Student: The target is an acyltransferase from Cytophagales, possibly just one domain of it.

Target sequence: MGMIRNLANGIGITNAIFDSFHPISKTMLRGILYKAYLKKCGWATSIDKYVTILGADAVEIGSYCGVNSFVHIWGHNGVSIGDRVMIASHVAITSLTHDYTAASMRFSTPLGDKIFIQDDVWIGSHAVIMPGVSIGKGAVIGAGSVVTKNIPAYAVAIGTPARIVKYRPFPIKDNTPVTV

Starting minibinder: SMEEIKEDIYEYFKKIFGDLSREEFDELVSHFSPEVLEKLLKYAEETDPEDVDDEELDKVVDDQMEKDKKQ

Co-folded model of the target and the binder:
């Protein structure tokens, strides 16, 4: 079987042989390789090809997450991602900024603030998460949104800048434990 | 040799992931200690790719990384 996998991907032909013929594809978890690269990488976390993570020693990703292709994370000031988080393709998460009051912004000491993304969050394709944002458990960020402010648990937020448009119909407002 | 160990581990993970480039592999494993790499090789020699247990392998890596911090 002639394997021109990179060329096939470049011309829109999927590399189905590796994805569909590997019965362990549900266990294809680059996260094992990322464990020393990141501050934390939980089990069963999938990190797709073409993901870029900078400042990785300050990035924590929990278990059962999916980080899709072309996601960029600037983790220099901290990025904490919980469990079962779904990050769609081309999302940008930046904890980094520059001091616009410096005489030379290009050479200024980088600034920023830590980002928190709680459990069960879904971030739609092409969204941007700005420094210092906290996204509460179970929240949904619409595709193409620019999140500049905290998003409460179970909120659905969309737009540039993102605004809360509704809440999910099933979630409990707080994170009350489900244990007995 | 360490290069032979990395080559064997790469071929093993390539069978699991299918889309793993050597450049990506080399960057990621450069952060592992030789002791972690030895554990990965041992797991690869003892376990067919189709039988990989994610939790078991995660524990093998986590346990050795904790030992490395104490040394």
């Amino acid at each position: 079987m002639g394997m021109i996998r990179n060329l096939a991907n470049g011309i829109g032909i999927t590399n189905a042989i590796f994805d569909s013929f590997h019965p362990i594809s549900k266990t294809m978890l680059r996260g094992i390789l990322y464990k020393a690269y990141l501050k934390k990488c939980g089990w069963a976390t999938s990190i797709d090809k073409y993901v870029t993570i900078l400042g990785a020693d300050a990035v924590e990703i929990g278990s059962y997450c999916g980080v899709n292709s072309f996601v960029h994370i600037w983790g220099h000031n901290g990025v904490s991602i919980g469990d079962r988080v779904m990050i769609a393709s081309h999302v940008a998460i930046t904890s980094l900024t520059h001091d616009y009051t410096a005489a030379s912004m290009r050479f200024s000491t980088p600034l920023g603030d830590k980002i928190f993304i709680q459990d069960d969050v879904w971030i739609g394709s092409h969204a941007v998460i700005m420094p210092g944002v906290s996204i509460g458990k179970g929240a949904v960020i619409g595709a193409g949104s620019v999140v500049t402010k905290n998003i409460p648990a179970y909120a659905v937020a969309i737009g540039t800048p993102a605004r809360i448009v509704k809440y999910r119909p099933f979630p409990i407002k707080d994170n009350t434990p489900v244990t007995v | 040799s360490m290069e032979e160990i990395k080559e064997d581990i790469y071929e093993y993970f390539k069978k699991i992931f299918g889309d793993l480039s050597r450049e990506e592999f080399d960057e990621l494993v450069s952060h592992f200690s030789p002791e972690v790499l030895e554990k990965l090789l041992k797991y690869a020699e003892e376990t067919d790719p189709e039988d990989v247990d994610d939790e078991e392998l995660d524990k093998v890596v986590d346990d050795q990384m904790e030992k490395d911090k104490k040394q």

Every structure and outcome here is computed, with no experimental confirmation.

My first claim is that E7Q/E55D/D58E and the starting design are predicted to bind about equally. True or false?

Tutor: False; the variant is predicted to bind far better and becomes the parent. The start has no reliable pose. Now the binder's Glu58, on helix 4, lies against the target's Ile32, Lys35 and Trp43, forming a salt bridge with Lys35 and a hydrogen bond to the Ala44 backbone. Asp55 also meets Trp43, while Gln7 makes no lasting contact. Glutamate's extra reach may help, but this design cannot separate the substitutions.

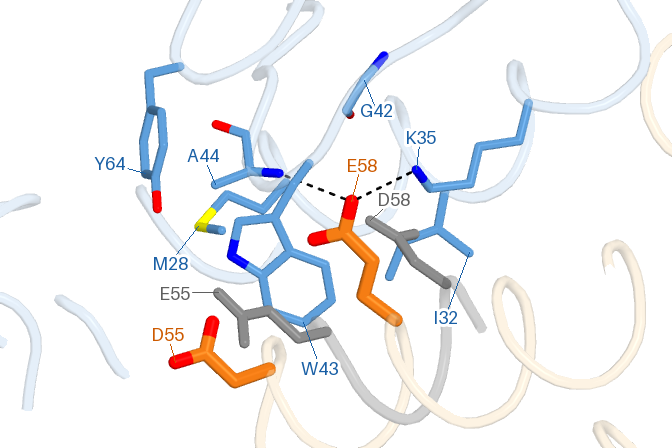
D58E and E55D near target Ile32, Lys35 and Trp43, with old side chains gray, new ones orange and target residues blue. Throughout, dashed lines are the polar contacts of just the one model drawn; the text goes by what most predictions agree on, which may be fewer bonds.

Student: Should I expect I16L/F32Y/E58D to boost binding?

Tutor: No, expect a steep decline, with no dependable pose. In the parent, Ile16 touches the target's Leu29, and Phe32 covers its Leu33 and Ala36. Reshaping the first, adding a hydroxyl to the second or shortening Glu58 could each disturb the fit.

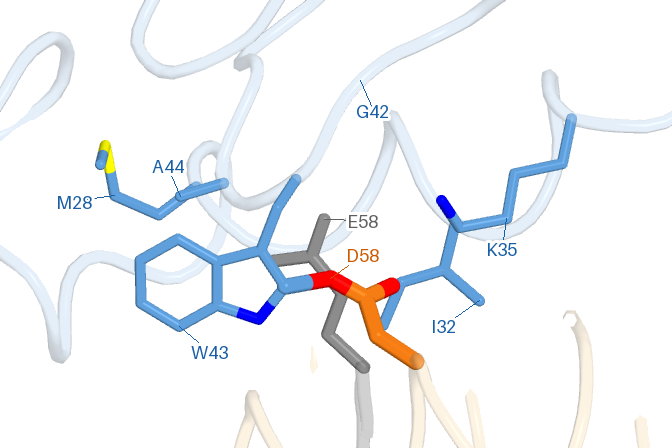
E58D near target Ile32, Lys35, Trp43 and Ala44.

Student: Relative to the parent, would F17E be expected to raise or lower binding?

Tutor: Raise it greatly, by prediction, so it is carried forward. Phe17, in a binder loop, lay against the target's Lys26, Leu29, Arg30 and Leu33. Glu17 stays by the two basic residues and forms a salt bridge with Arg30, while the binder's Phe13 and Leu20 take up Leu29 and Leu33. An acid seems to suit this positive spot, despite the loss of a salt bridge from the binder's Asp19 to Lys49.

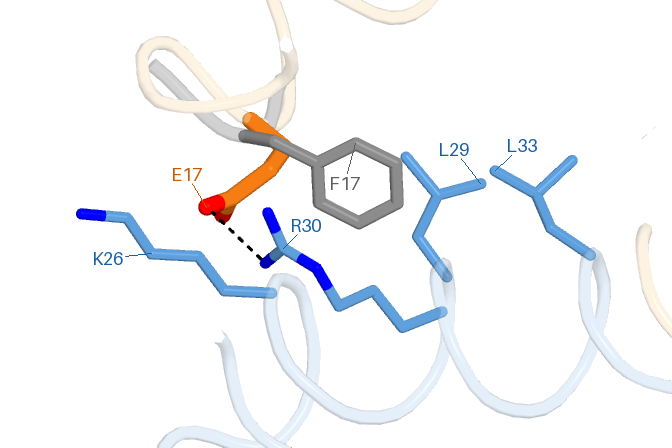
F17E beside target Lys26, Leu29, Arg30 and Leu33.

Student: Is predicted binding worse or better with D53G/K59Y?

Tutor: Far worse in the prediction, which finds no convincing pose. The binder's Asp53 only grazed the target's Gly2, while Lys59 rested on its Trp43. Glycine may loosen the loop before helix 4, or tyrosine may crowd Trp43.

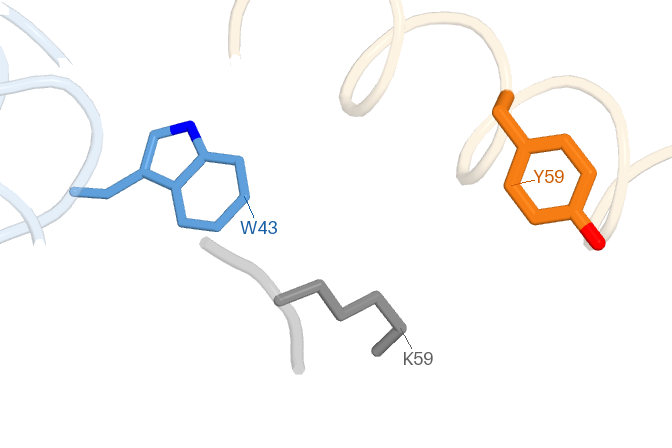
K59Y, overlaid on the parent's pose, near target Trp43.

Student: Tell me whether E27P/L57K/D62G tends to improve or spoil modelled binding.

Tutor: It is predicted to spoil it badly, leaving the pose uncertain. The parent's Glu27 hydrogen-bonds to the target's Tyr37, Leu57 sits on Ile32, and Asp62 pairs with Lys35. Proline and glycine tend to destabilize helices, and lysine brings charge to a hydrophobic contact, so all are suspects.

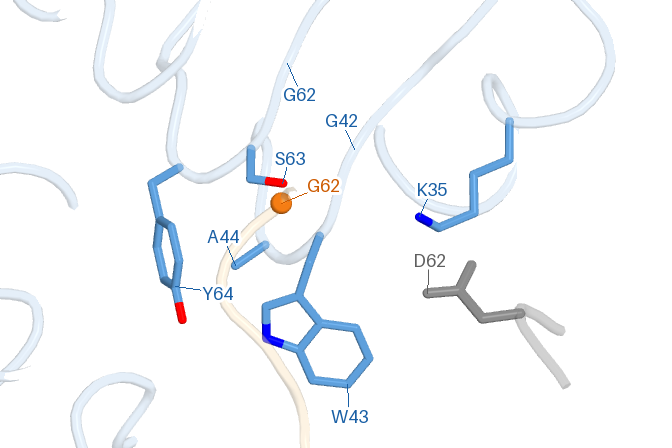
D62G, overlaid on the parent's pose, near target Lys35 and Trp43.

Student: Estimate whether E27K/E58D improves, impairs or maintains predicted binding.

Tutor: It likely impairs it severely. The binder's Lys27 still touches the target's Tyr37 but loses the hydrogen bond. Asp58 keeps the polar links to Lys35 and Ala44, yet no longer lies snugly against Lys35. These modest changes don't fully explain so large a drop.

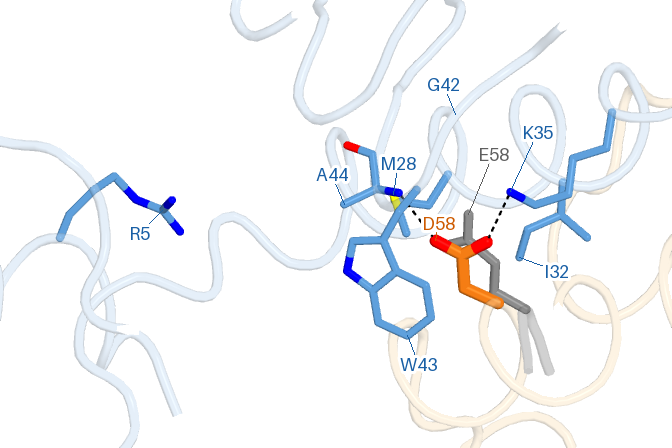
E58D near target Ile32, Lys35, Trp43 and Ala44.

Student: I claim that E50D/L57A/E58Y is expected to bind about as well as the parent. True or false?

Tutor: False; it is computed to bind far worse, with no trustworthy pose. The binder's Glu50 had no stable contact to lose. Alanine at 57 offers the target's Ile32 much less surface, and tyrosine at 58 cannot form the salt bridge with Lys35, so those are the likelier causes.

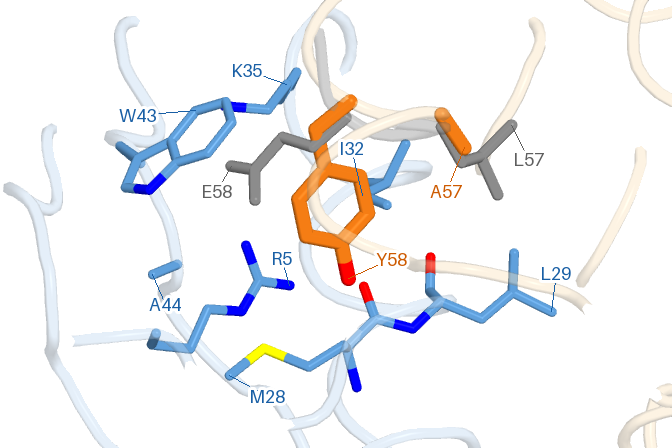
E58Y and L57A, overlaid on the parent's pose, near target Ile32, Lys35 and Trp43.

Student: Should I expect a boost from E27K/D54Y/E58D?

Tutor: No, expect a decline. The binder's Lys27 and Asp58 keep the parent's contacts here, though Leu20 leaves the target's Leu33. Where Asp54 touched only the target's Met28, Tyr54 also reaches Ser25 and Leu29. The drop is smaller than with E27K/E58D alone, suggesting that the ring helps.

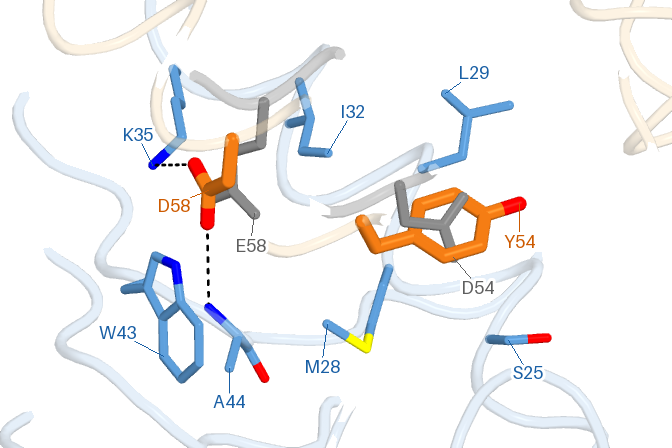
E58D and D54Y near target Met28, Leu29, Lys35 and Trp43.

Student: Would L20W/F32I be expected to raise or lower binding?

Tutor: Lower it, by prediction. The binder's Trp20 spreads from the target's Leu33 onto Leu29 and Arg30, while Glu17 loses its close fit against Arg30. Ile32 in the binder keeps Leu33 but gives up Ala36. Either crowding near the arginine or the missing ring at 32 could be responsible.

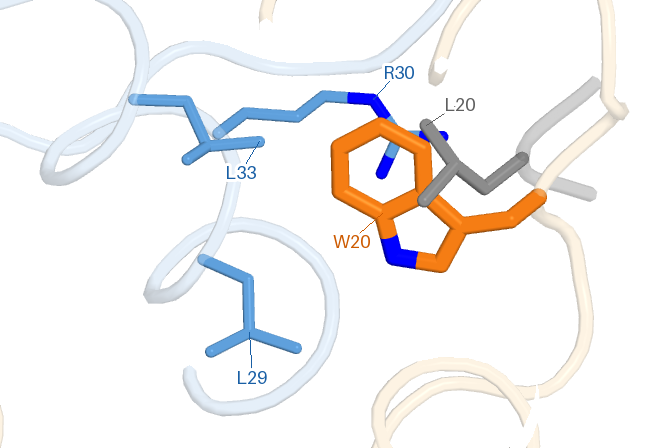
L20W beside target Leu29, Arg30 and Leu33.

Student: Is computed binding worse or better with F13L/I16V?

Tutor: Neither; it is predicted to be about the same, and the parent stays. On the binder's helix 1, Leu13 keeps the target's Leu29 but loses Leu33, and Val16 no longer holds Leu29. This edge seems to tolerate smaller hydrophobic residues.

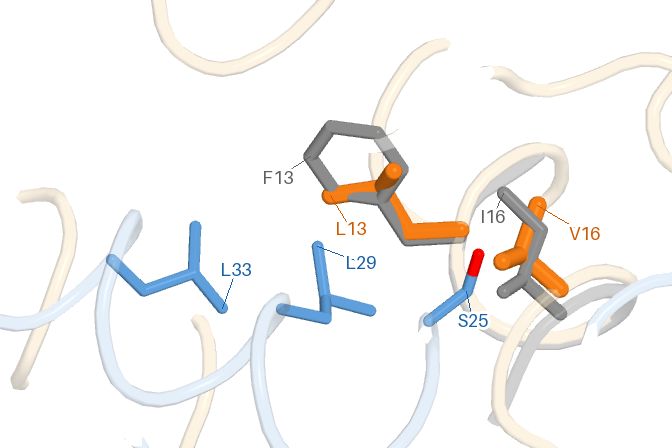
F13L and I16V, with the parent overlaid on the new pose, near target Leu29 and Leu33.

Student: Does L41H/D54F tend to improve or spoil modelled binding?

Tutor: It is predicted to improve it, and becomes the parent. Binder position 41 has no persistent target contact either way. Phe54 extends from the target's Met28 to Ser25 and Leu29, as tyrosine did. A ring plausibly suits this largely nonpolar patch better than aspartate, though L41H may contribute.

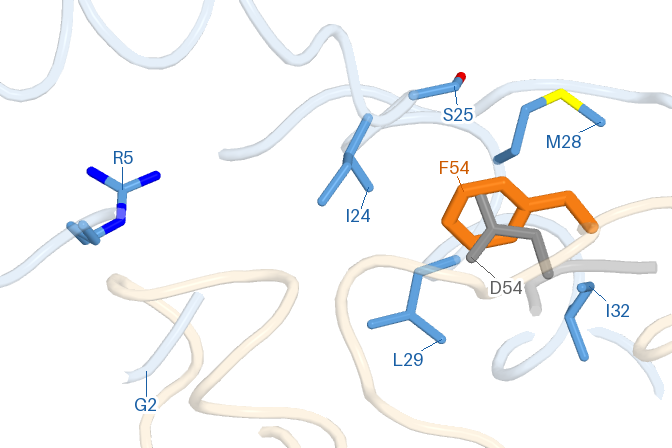
D54F beside target Ser25, Met28 and Leu29.

Student: What is your estimate for F32L/F54M/D55V?

Tutor: It is expected to impair binding. The binder's Leu32 keeps the target's Ala36, but both it and Leu20 lose Leu33. Met54 and Val55 retain their predecessors' partners. Poorer coverage of Leu33 is one possible cause; losing the ring at 54 is another.

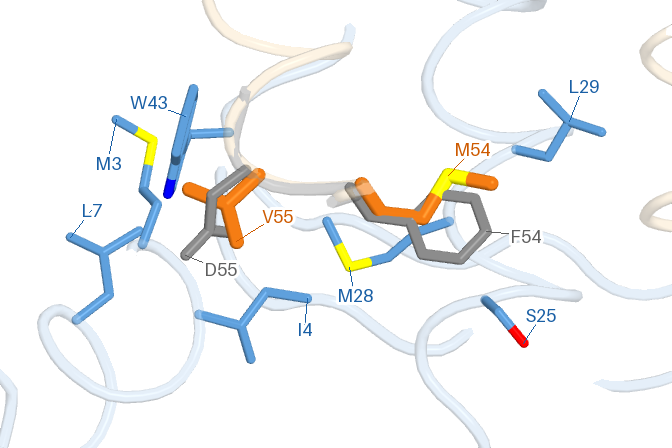
F54M and D55V, with the parent overlaid on the new pose, near target Met28, Leu29 and Trp43.

Student: True or false: I16L/E27K/H31F and the parent are predicted to bind about equally?

Tutor: True in the prediction, so the parent is kept. The binder's Leu16 only brushes the target's Leu29, Lys27 stays on Tyr37, and Phe31 covers Ala36 and Tyr37 as histidine did. These positions look permissive, which points toward E58D in the earlier losses involving E27K.

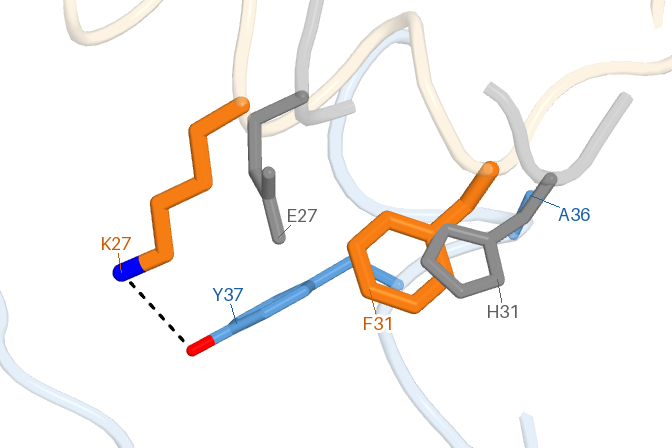
H31F and E27K beside target Ala36 and Tyr37.

Student: Should I expect F32K/E58D/D62N to boost binding?

Tutor: No, expect a large decline. The binder's Lys32 hydrogen-bonds to the target's backbone but abandons Ala36. Asp58 loses the target's Ile32, and Asn62 trades a salt bridge with Lys35 for a hydrogen bond. The binder's Asp19 also stops pairing with Arg30. The new polar contacts apparently cannot repay these losses.

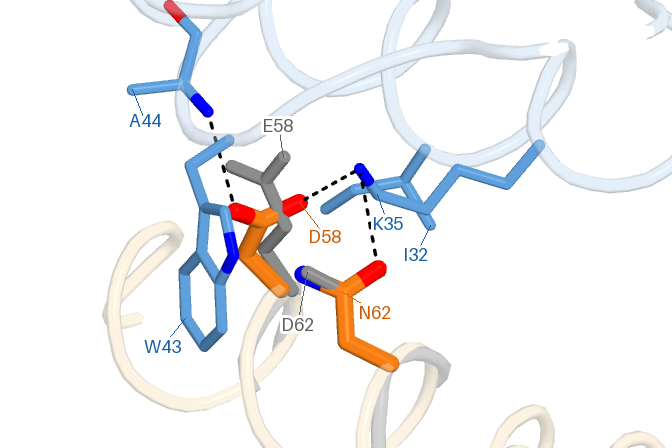
E58D and D62N, with the parent overlaid on the new pose, near target Ile32, Lys35 and Trp43.

Student: Is L20M/E50Y/F54S predicted to raise or lower binding?

Tutor: Lower it, most likely. The binder's small, polar Ser54 leaves the target's Ser25, Met28 and Leu29 for Ile24, while Tyr50 picks up His22. Met20 reaches Arg30, whose salt bridge with Asp19 disappears. Either uncovering the nonpolar patch or disturbing the arginine could account for it.

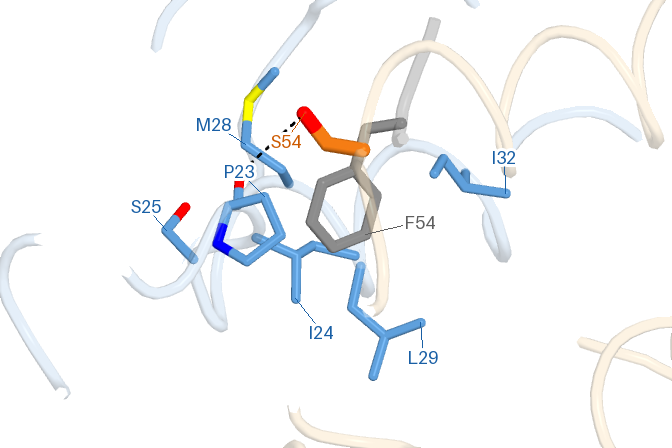
F54S near target Ile24, Ser25, Met28 and Leu29.

Student: Is binding expected to be worse or better with L20F?

Tutor: Worse, by prediction. The binder's Phe20 keeps the target's Leu33 and adds Arg30, but Glu17 no longer nestles against that arginine and Asp19 loses its salt bridge to it. Tryptophan and methionine also reached Arg30, suggesting that bulkier or longer residues here compete with the acids.

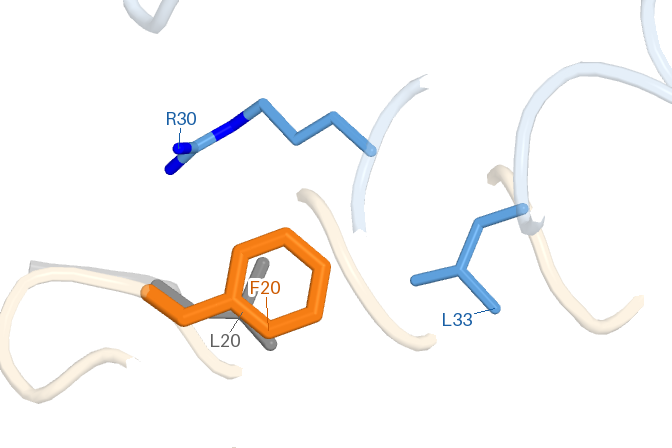
L20F beside target Arg30 and Leu33.

Student: Does E58D alone tend to improve or spoil computed binding?

Tutor: It is predicted to spoil it. The binder's Asp58 retains the salt bridge with the target's Lys35 and the hydrogen bond to Ala44, but packs less closely on Lys35, and the binder's Val61 shifts from Ile32 to Lys35. With the charge unchanged, glutamate's extra methylene seems to give the better fit.

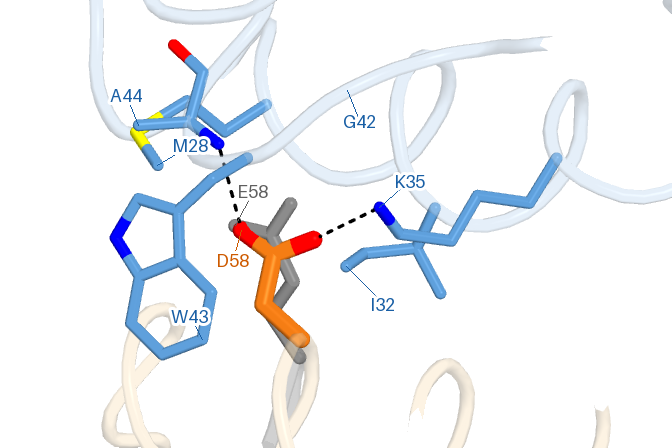
E58D near target Ile32, Lys35, Trp43 and Ala44.

Student: Which design is best overall?

Tutor: The one carrying E7Q/F17E/L41H/D54F/E55D/D58E, which has a confident modelled interface and is predicted to bind far better than the start.

Its sequence is: SMEEIKQDIYEYFKKIEGDLSREEFDELVSHFSPEVLEKLHKYAEETDPEDVDFDELEKVVDDQMEKDKKQ

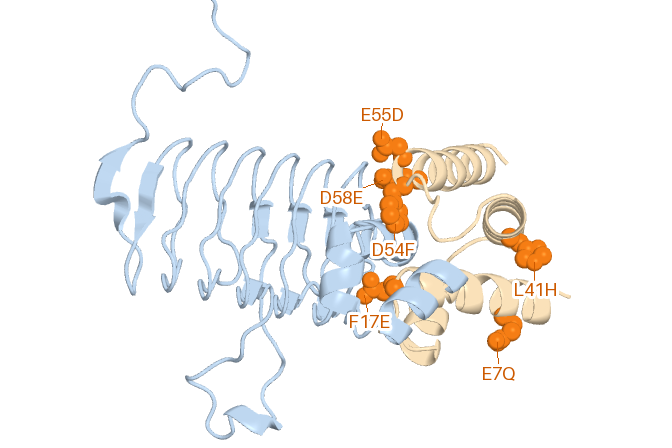
The final complex, with the target pale blue, the binder pale orange and side chains that differ from the start as orange spheres.

Student: What does this target want from a binder?

Tutor: The predictions favor hydrophobic cover along its helix from Met28 to Tyr37, with acids meeting its basic residues. Binder Glu17, Asp19 and Glu24 pair with the target's Arg30, and Glu58 and Asp62 with Lys35. Single substitutions support glutamate at 17 and 58, and leucine at 20 against Leu33.

With less direct evidence, they favor an aromatic ring at 54 over Met28 and Leu29, Phe32 on Leu33 and Ala36, and Leu57 on the target's Ile32. Binder Leu28 and Val61 add nonpolar contact, Asp55 and Lys59 rest on Trp43, and positions 13, 16, 27 and 31 tolerate some change.

They disfavor shortening Glu58 or crowding Arg30 from position 20. More tentatively, avoid replacing Phe32, shrinking 54 or 57, removing the charge at 62, and putting proline or glycine into the contacting helices.